# Binding the strands and loops of an 8-oxo-dGTP diphosphatase

How can a small protein cover a surface that mixes greasy side chains, acidic groups and exposed backbone? Nonpolar patches reward close packing, but any polar group buried along the way needs a partner to replace water. That is the problem at this site on an 8-oxo-dGTP diphosphatase from Halobacteria, and the binder is a 76-residue miniprotein. Every verdict on binding rests on modelled structures, so structures and outcomes alike are computed rather than measured.

Target sequence: MDEFAYVVNVDVAVHRDDEYLFIERGADEEHAAGLLGFPGGKLESDPGTADAIEATAIREVEEEVGVVVESPSYVHSSTFTADEGTTCLNVLTRVAYVEGRARPCAGEEVDAVHWLTPSELAGLDGVPSFTRTYLERVEADRDAATEA

Starting binder: GSYTLSPSFSIDIKKVVVVPENMKDFKKGKADEVLVLFIDENGKSYLLQADKDGDEFKASFEDKDGNKLSVDVVRH

The predicted pose of the binder on its target:
């Protein structure tokens, strides 16, 4: 049993005050097509660096939505089984917005980007339950960090 | 075949996972290398590249503070 071998995805909750950056995935995406979620992507090898999760988060946000962020922090990880039985680990991170105009970037399968508050997200229909769960985890992590 | 993961670490690690470049090749024993991701108690990650040597992949890492991470991934 290879219960420790995963495809690793990194999700990035970019926050600006009480808003978070969400994307709508393109209809032809392999995963989460047409669904609202956080920007992110697959962990791939980075040359000679520690903080591979951080590096992936920074790269994917800039590539997908054109936003600059610094020093993402770990929130949570969870496993799931993707299409065709592939075992995956999702690593959820959060990071403060630094600069850039959030937009779908060229060559990506991102249809739209949105800055939304948790209240606004709660008022939308069709948001995947995992997106709501991830936001709840990010909110809890931010609250815990403030109380420390 | 199946694999055994044998990590060793001098700091508190909460998760160690193998990250194959190609999952099917890895499961069939055809991978030439794998990545191994360590996540410590604070969420800091360390990504090691382990090259195949016979029936196993091995990697080690030591940071400037003398913290050590290593792993053997052995196919049976």
């Amino acid at each position: 049993m290879d219960e420790f071998a995963y495809v690793v995805n990194v999700d990035v909750a970019v926050h600006r005050d009480d808003e978070y950056l969400f994307i709508e995935r393109g209809a032809d995406e392999e995963h989460a097509a047409g669904l609202l979620g956080f920007p992110g992507g697959k962990l791939e090898s980075d040359p000679g660096t520690a903080d591979a999760i951080e590096a992936t988060a920074i790269r994917e946000v800039e590539e997908e939505v054109g936003v600059v962020v610094e020093s993402p922090s770990y929130v949570h990880s969870s496993t799931f089984t993707a299409d065709e039985g592939t075992t995956c680990l999702n690593v959820l991170t959060r990071v403060a917005y630094v600069e850039g105009r959030a937009r779908p970037c060229a060559g990506e399968e991102v249809d739209a980007v949105h800055w939304l508050t948790p209240s606004e997200l709660a008022g939308l229909d069709g948001v995947p339950s995992f997106t709501r769960t991830y936001l709840e985890r990010v909110e809890a992590d931010r609250d815990a960090a403030t109380e420390a | 075949g199946s694999y055994t993961l044998s990590p060793s670490f001098s700091i508190d690690i909460k998760k160690v996972v193998v990250v194959p470049e190609n999952m099917k090749d890895f499961k069939k024993g055809k991978a030439d290398e794998v990545l191994v991701l360590f996540i410590d108690e604070n969420g800091k990650s360390y990504l090691l590249q382990a090259d195949k040597d016979g029936d196993e992949f091995k990697a080690s890492f030591e940071d400037k503070d003398g913290n050590k991470l290593s792993v053997d991934v052995v196919r049976h």

Each variant is made from the running best and compared with it.

## 1. L5M

Q: Would you expect L5M to help the binder engage the target?

A: Yes, it is predicted to help, and the edit is kept. In the binder's first strand, leucine and methionine both pack against target Phe4. The flexible methionine may fit the ring better, though the contacts show no difference.

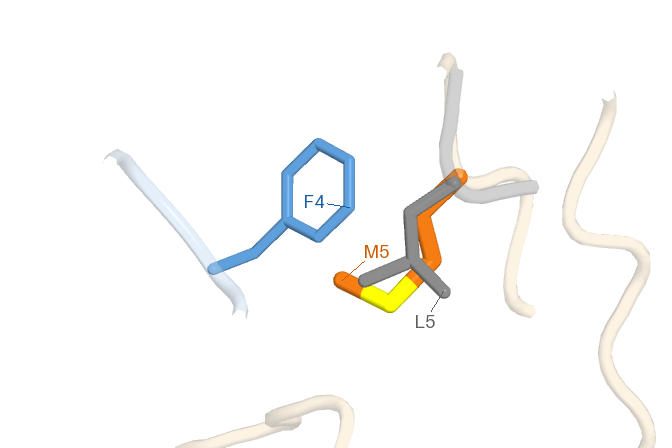
L5M beside target Phe4, with the old side chain gray, the new one orange and target residues blue. These views use one predicted model apiece and draw its polar contacts as dashes; some don't hold up in repeat predictions, and the text doesn't count them.

## 2. I39T and S45N

Q: Is predicted binding lower or higher after I39T and S45N?

A: Much lower, and both are dropped. Binder Ile39, in the third strand, packs against target Tyr74, and binder Ser45, in the fourth, against target Ile53. The variant has no reliable pose, so neither edit can be singled out.

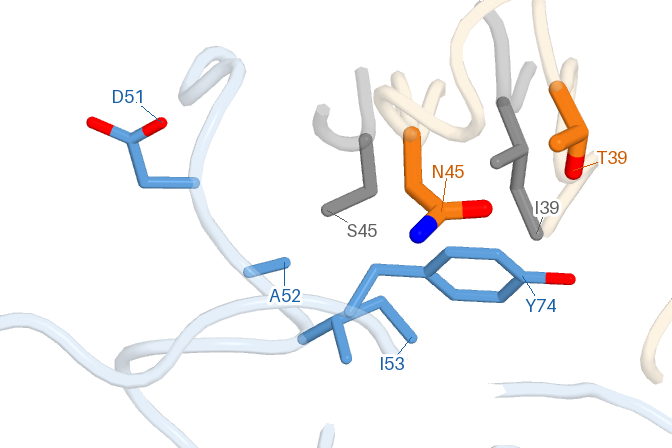
S45N and I39T with target Asp51, Ala52, Ile53 and Tyr74.

## 3. L35N and N42S

Q: Before L35N and N42S go on an order sheet, are they predicted to hurt binding?

A: No, they help in the model, and both join the running best. Binder Leu35, in the third strand, only grazes target Ser45, whereas asparagine hydrogen-bonds to it. Loop position 42 makes no lasting contact either way. The new bond is a plausible cause, but neither edit is tested alone.

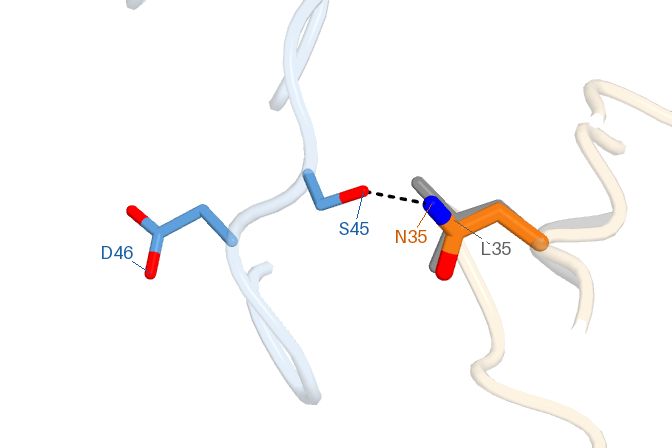
L35N near target Ser45 and Asp46.

## 4. L37V and S45Y

Q: Should L37V with S45Y improve engagement?

A: No, the pair is predicted to hinder it severely and is discarded. Binder Leu37, in the third strand, packs against target Leu43 and Ile53, while binder Ser45 hydrogen-bonds to the backbone of target Asp51, Ala52 and Ile53. One side chain shrinks, the other grows, and no dependable pose emerges.

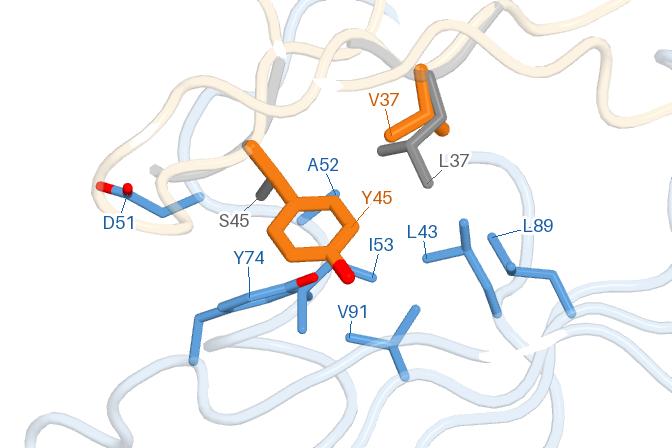
S45Y and L37V laid onto the earlier design's pose, with target Leu43, Asp51, Ala52 and Ile53.

## 5. S45Y

Q: Does modelled binding fall or rise with S45Y alone?

A: It falls sharply, so serine stays. Tyrosine packs against target Ala50, Asp51, Ile53 and Glu54 and hydrogen-bonds to Glu54, but serine's bonds to the target backbone disappear. Binder Lys14 and Ile39 also lose target Tyr74, suggesting that the bulky ring shifts the binder.

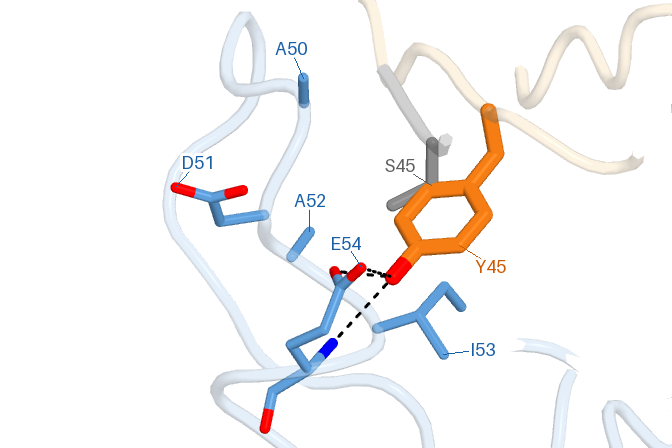
S45Y among target Ala50 through Glu54.

## 6. F26L

Q: Before ordering F26L, should we expect it to hurt binding?

A: Yes, predicted binding suffers badly, and the edit is dropped. Phe26, in the binder's helix, packs against target Ala5, which leucine scarcely reaches. Binder Pro20 loses Ala5 too. Covering so small a residue may take the broad ring.

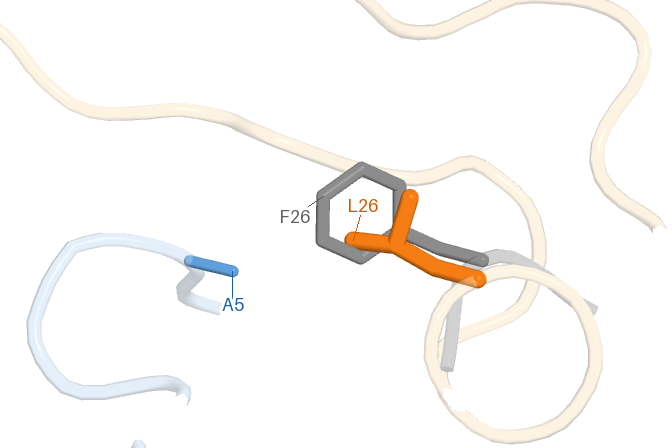
F26L beside target Ala5.

## 7. K14Q and P20M

Q: Would you expect K14Q with P20M to help?

A: No, predicted engagement weakens, and neither is kept. At binder position 14, in the second strand, glutamine retains lysine's packing on target Tyr74 and adds a hydrogen bond. At loop position 20, methionine trades proline's packing on target Ala5 for a backbone bond with target Tyr6. The new bonds apparently do not repay what the pair costs.

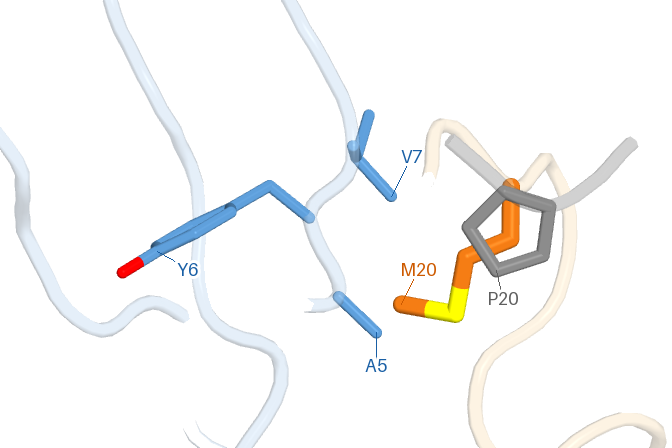
P20M near target Ala5, Tyr6 and Val7.

## 8. Y3F and M5Q

Q: Is computed binding lower or higher after Y3F and M5Q?

A: Far lower, so both are discarded. Both first-strand positions still pack against target Phe4, and position 3 keeps its backbone bond to target Asp2. The contacts do not explain the loss. A polar glutamine may suit the ring poorly, but the missing tyrosine hydroxyl could also matter.

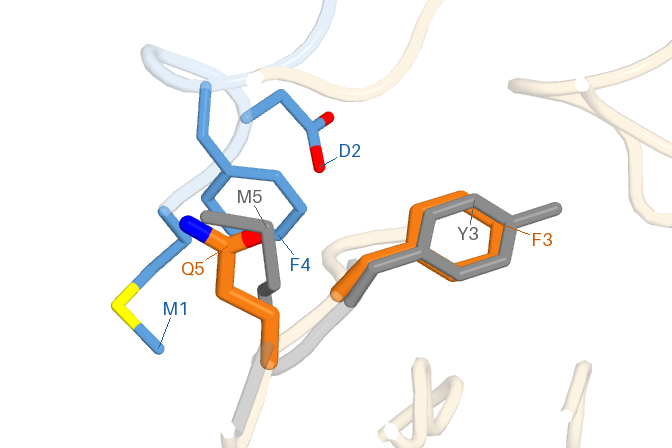
Y3F and M5Q with target Met1, Asp2 and Phe4.

## 9. K15P and S45A

Q: Before K15P and S45A are ordered, does the model say they hurt?

A: Yes, predicted binding drops steeply, and neither is kept. Proline, which lacks a backbone NH and suits strands poorly, loses binder Lys15's packing on target Leu89. Alanine keeps the backbone pairing with target Asp51 but, without a hydroxyl, loses the bonds to target Ala52 and Ile53. Packing on target Tyr74 also goes. Either edit could be responsible.

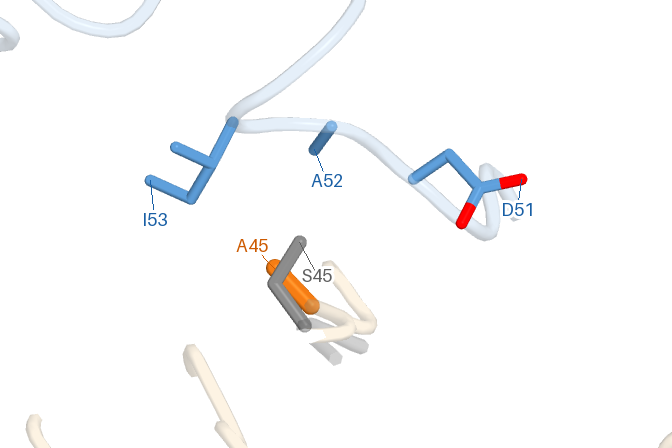
S45A beside target Asp51, Ala52 and Ile53.

## 10. G43K

Q: Should G43K help the binder engage?

A: No, it is predicted to hinder engagement greatly, so glycine stays. Binder Gly43, in the fourth strand, just brushes target Tyr74, and with lysine no credible pose is found. The position may lack room or need a backbone shape that favors glycine.

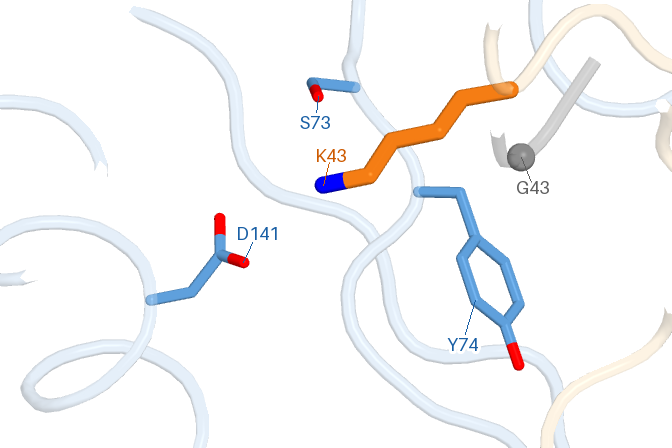
G43K near target Ser73, Tyr74 and Asp141.

## 11. I11G

Q: Does I11G lower or raise predicted binding?

A: Neither; it is essentially the same, and the edit is not kept. This binder loop position has no steady target contact with either residue. Binder Phe61 gains packing on target Gly48, with no evident benefit.

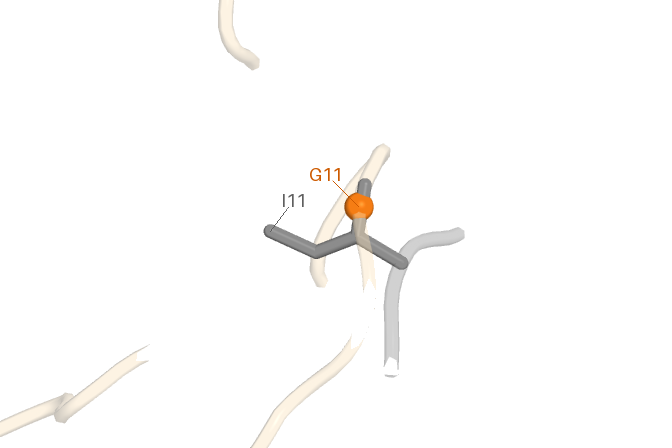
I11G, with no target residue close enough to draw.

## 12. K14L

Q: Before K14L goes on the order sheet, is it expected to hurt?

A: No, it improves predicted binding and enters the running best. Lysine and leucine at this second-strand position both pack against target Tyr74. Leucine probably offers the ring a nonpolar surface without bringing a charge along.

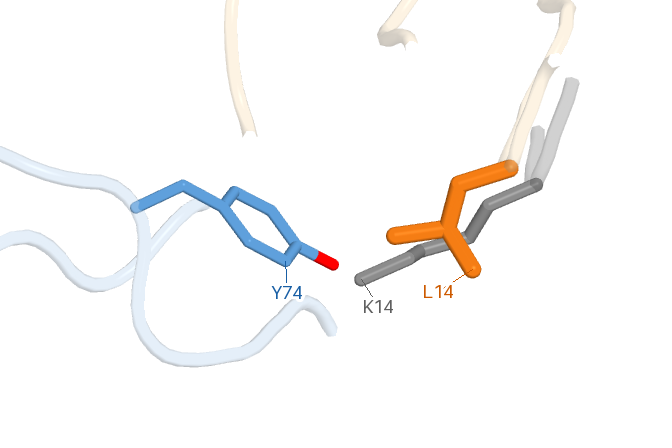
K14L beside target Tyr74.

## 13. K24E

Q: Would you expect K24E to help?

A: No, predicted engagement seems unaffected, and lysine stays. Neither residue at this position in the binder's helix holds a target contact, which may be why reversing the charge matters little.

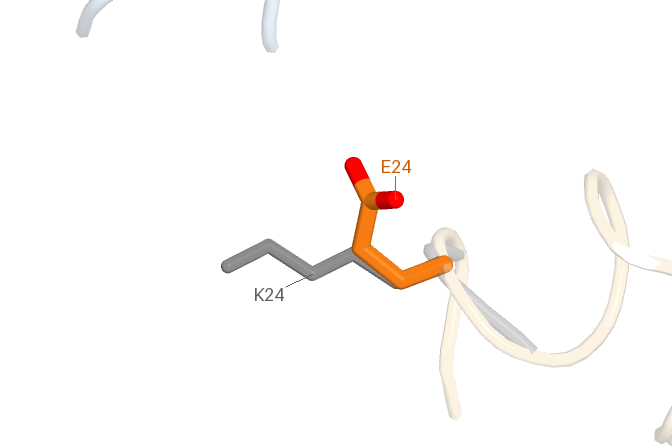
K24E, with no target residue near enough to draw.

## 14. L14N and P20E

Q: Is modelled binding lower or higher after L14N and P20E?

A: Much lower, and both are dropped. Polar side chains replace binder Leu14, which packs on target Tyr74, and binder Pro20, which packs on target Ala5. Losing nonpolar cover is a likely cause, but the pose is uncertain and the edits cannot be separated.

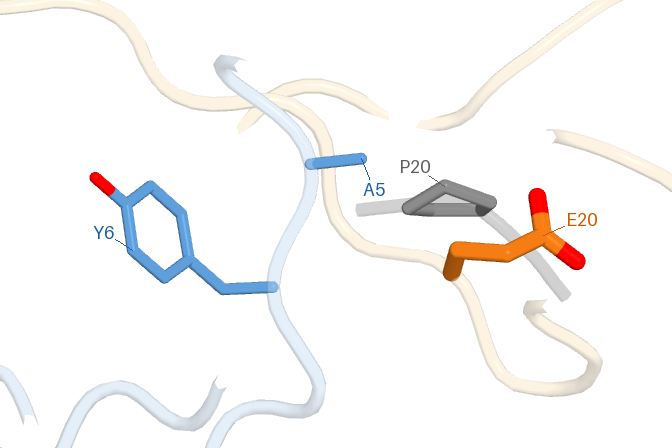
P20E near target Ala5 and Tyr6.

## 15. L47R

Q: Before we order L47R, is it predicted to hurt?

A: Yes, modelled binding suffers, so leucine stays. Binder Leu47, in the fourth strand, packs against target Pro47 and Ala52 and pairs its backbone with target Gly48. Arginine instead packs against target Leu43, Ser45 and Asp46 and bonds to the backbone of target Glu44, Asp46 and Thr49. This loop seems to prefer leucine's compact fit, despite its acidic residues.

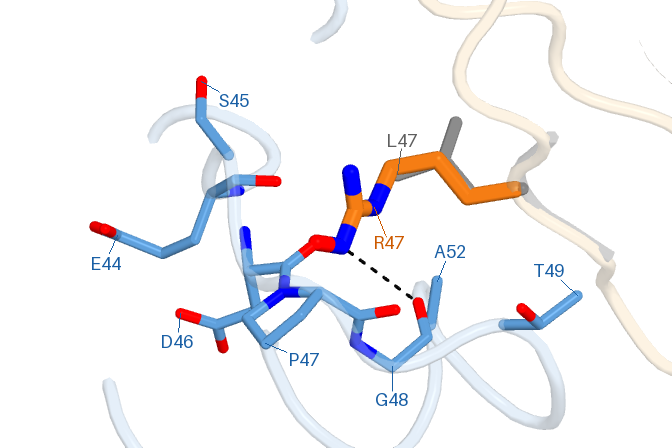
L47R along target Glu44 through Thr49, with Ala52.

## 16. E41K

Q: Should E41K improve engagement?

A: No, the prediction is about the same, and the edit is not kept. Neither glutamate nor lysine in this binder loop makes a lasting target contact.

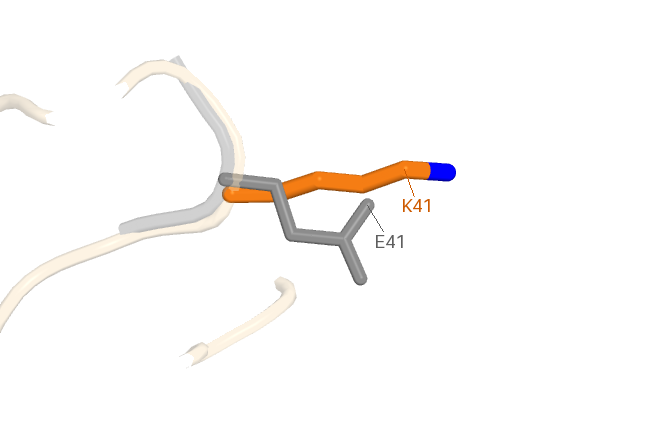
E41K, with no target residue close enough to show.

## 17. S6E and K27R

Q: Does computed binding fall or rise after S6E and K27R?

A: It stays essentially level, and neither is kept. Binder position 6, in the first strand, has no steady target contact before or after. In the binder's helix, Lys27 grazes target Asp2 and arginine grazes target Thr87, probably too lightly to matter.

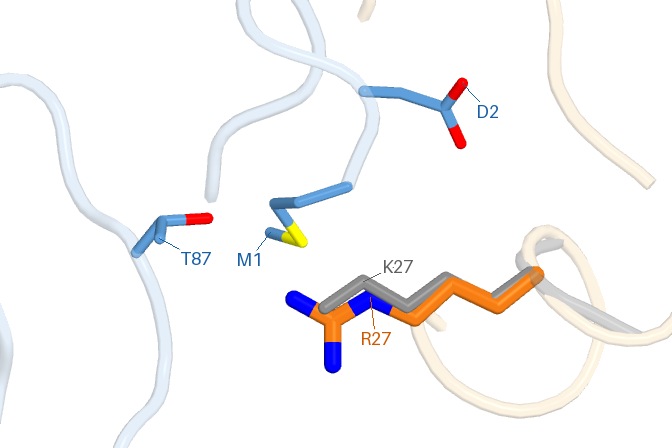
K27R near target Met1, Asp2 and Thr87.

## 18. D32K

Q: Before D32K is ordered, should we expect harm?

A: No, it is predicted to be essentially neutral, and aspartate stays. This binder loop position forms no stable target contact with either charge.

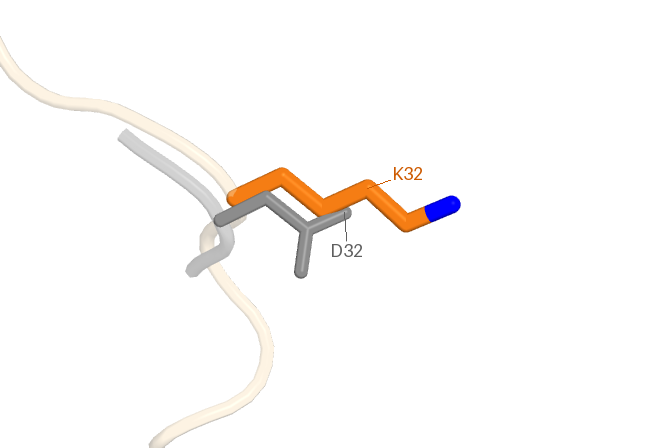
D32K, with no target residue near enough to show.

## 19. K27R

Q: Would you expect K27R alone to help?

A: No, predicted engagement seems unaffected, so it is not kept. Binder Lys27 only skims target Asp2, and arginine only skims target Met1, Asp2 and Thr87. The edit preserves the charge and adds no firm contact.

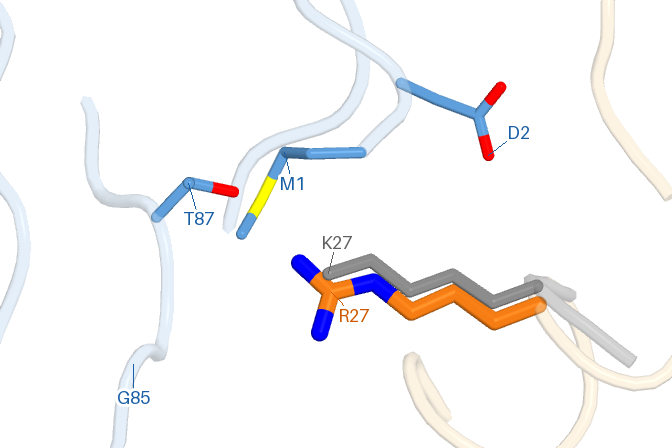
K27R with target Met1, Asp2, Gly85 and Thr87.

## The final design

The best design carries L5M, K14L, L35N and N42S. It is predicted to bind far better than the starting binder, with a confidently modelled interface.

Final binder: GSYTMSPSFSIDILKVVVVPENMKDFKKGKADEVNVLFIDESGKSYLLQADKDGDEFKASFEDKDGNKLSVDVVRH

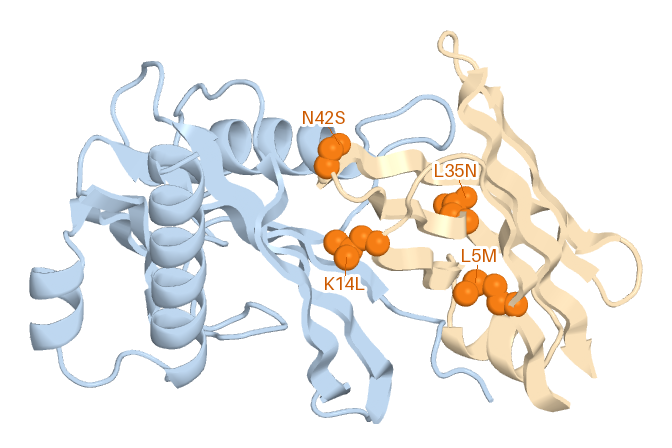
The final complex, with the target pale blue, the binder pale orange and side chains that differ from the start as orange spheres.

## What this target wants

The predictions favor nonpolar cover for the target's aromatic rings: binder Met5, alongside Tyr3, on target Phe4, and binder Leu14, alongside Ile39, on target Tyr74. Target Ala5 is best served by binder Phe26, accompanied by Pro20 and Met23. Binder Val17 and Lys15 cover target Leu89, and binder Leu37 meets target Val8, Leu43 and Ile53.

Backbone bonds anchor this packing. Binder Val18 pairs with target Phe4 and Tyr6, and binder Leu47 with target Gly48. Binder position 45 favors serine, small and able to bond with the backbone of target Asp51 through Ile53. Asn35 arrives in a favorable pair, though its hydrogen bond is not evident in the final model.

The predictions argue against bulk at binder position 45, lysine at 43, a smaller side chain at 26 and arginine at 47. Polar replacements at 5, 14, 20 and 39 and proline at 15 are suspect, but appear only in pairs. Charge reversals at 24, 32 and 41 change little, and new hydrogen bonds are no guarantee of better predicted binding when existing packing is lost.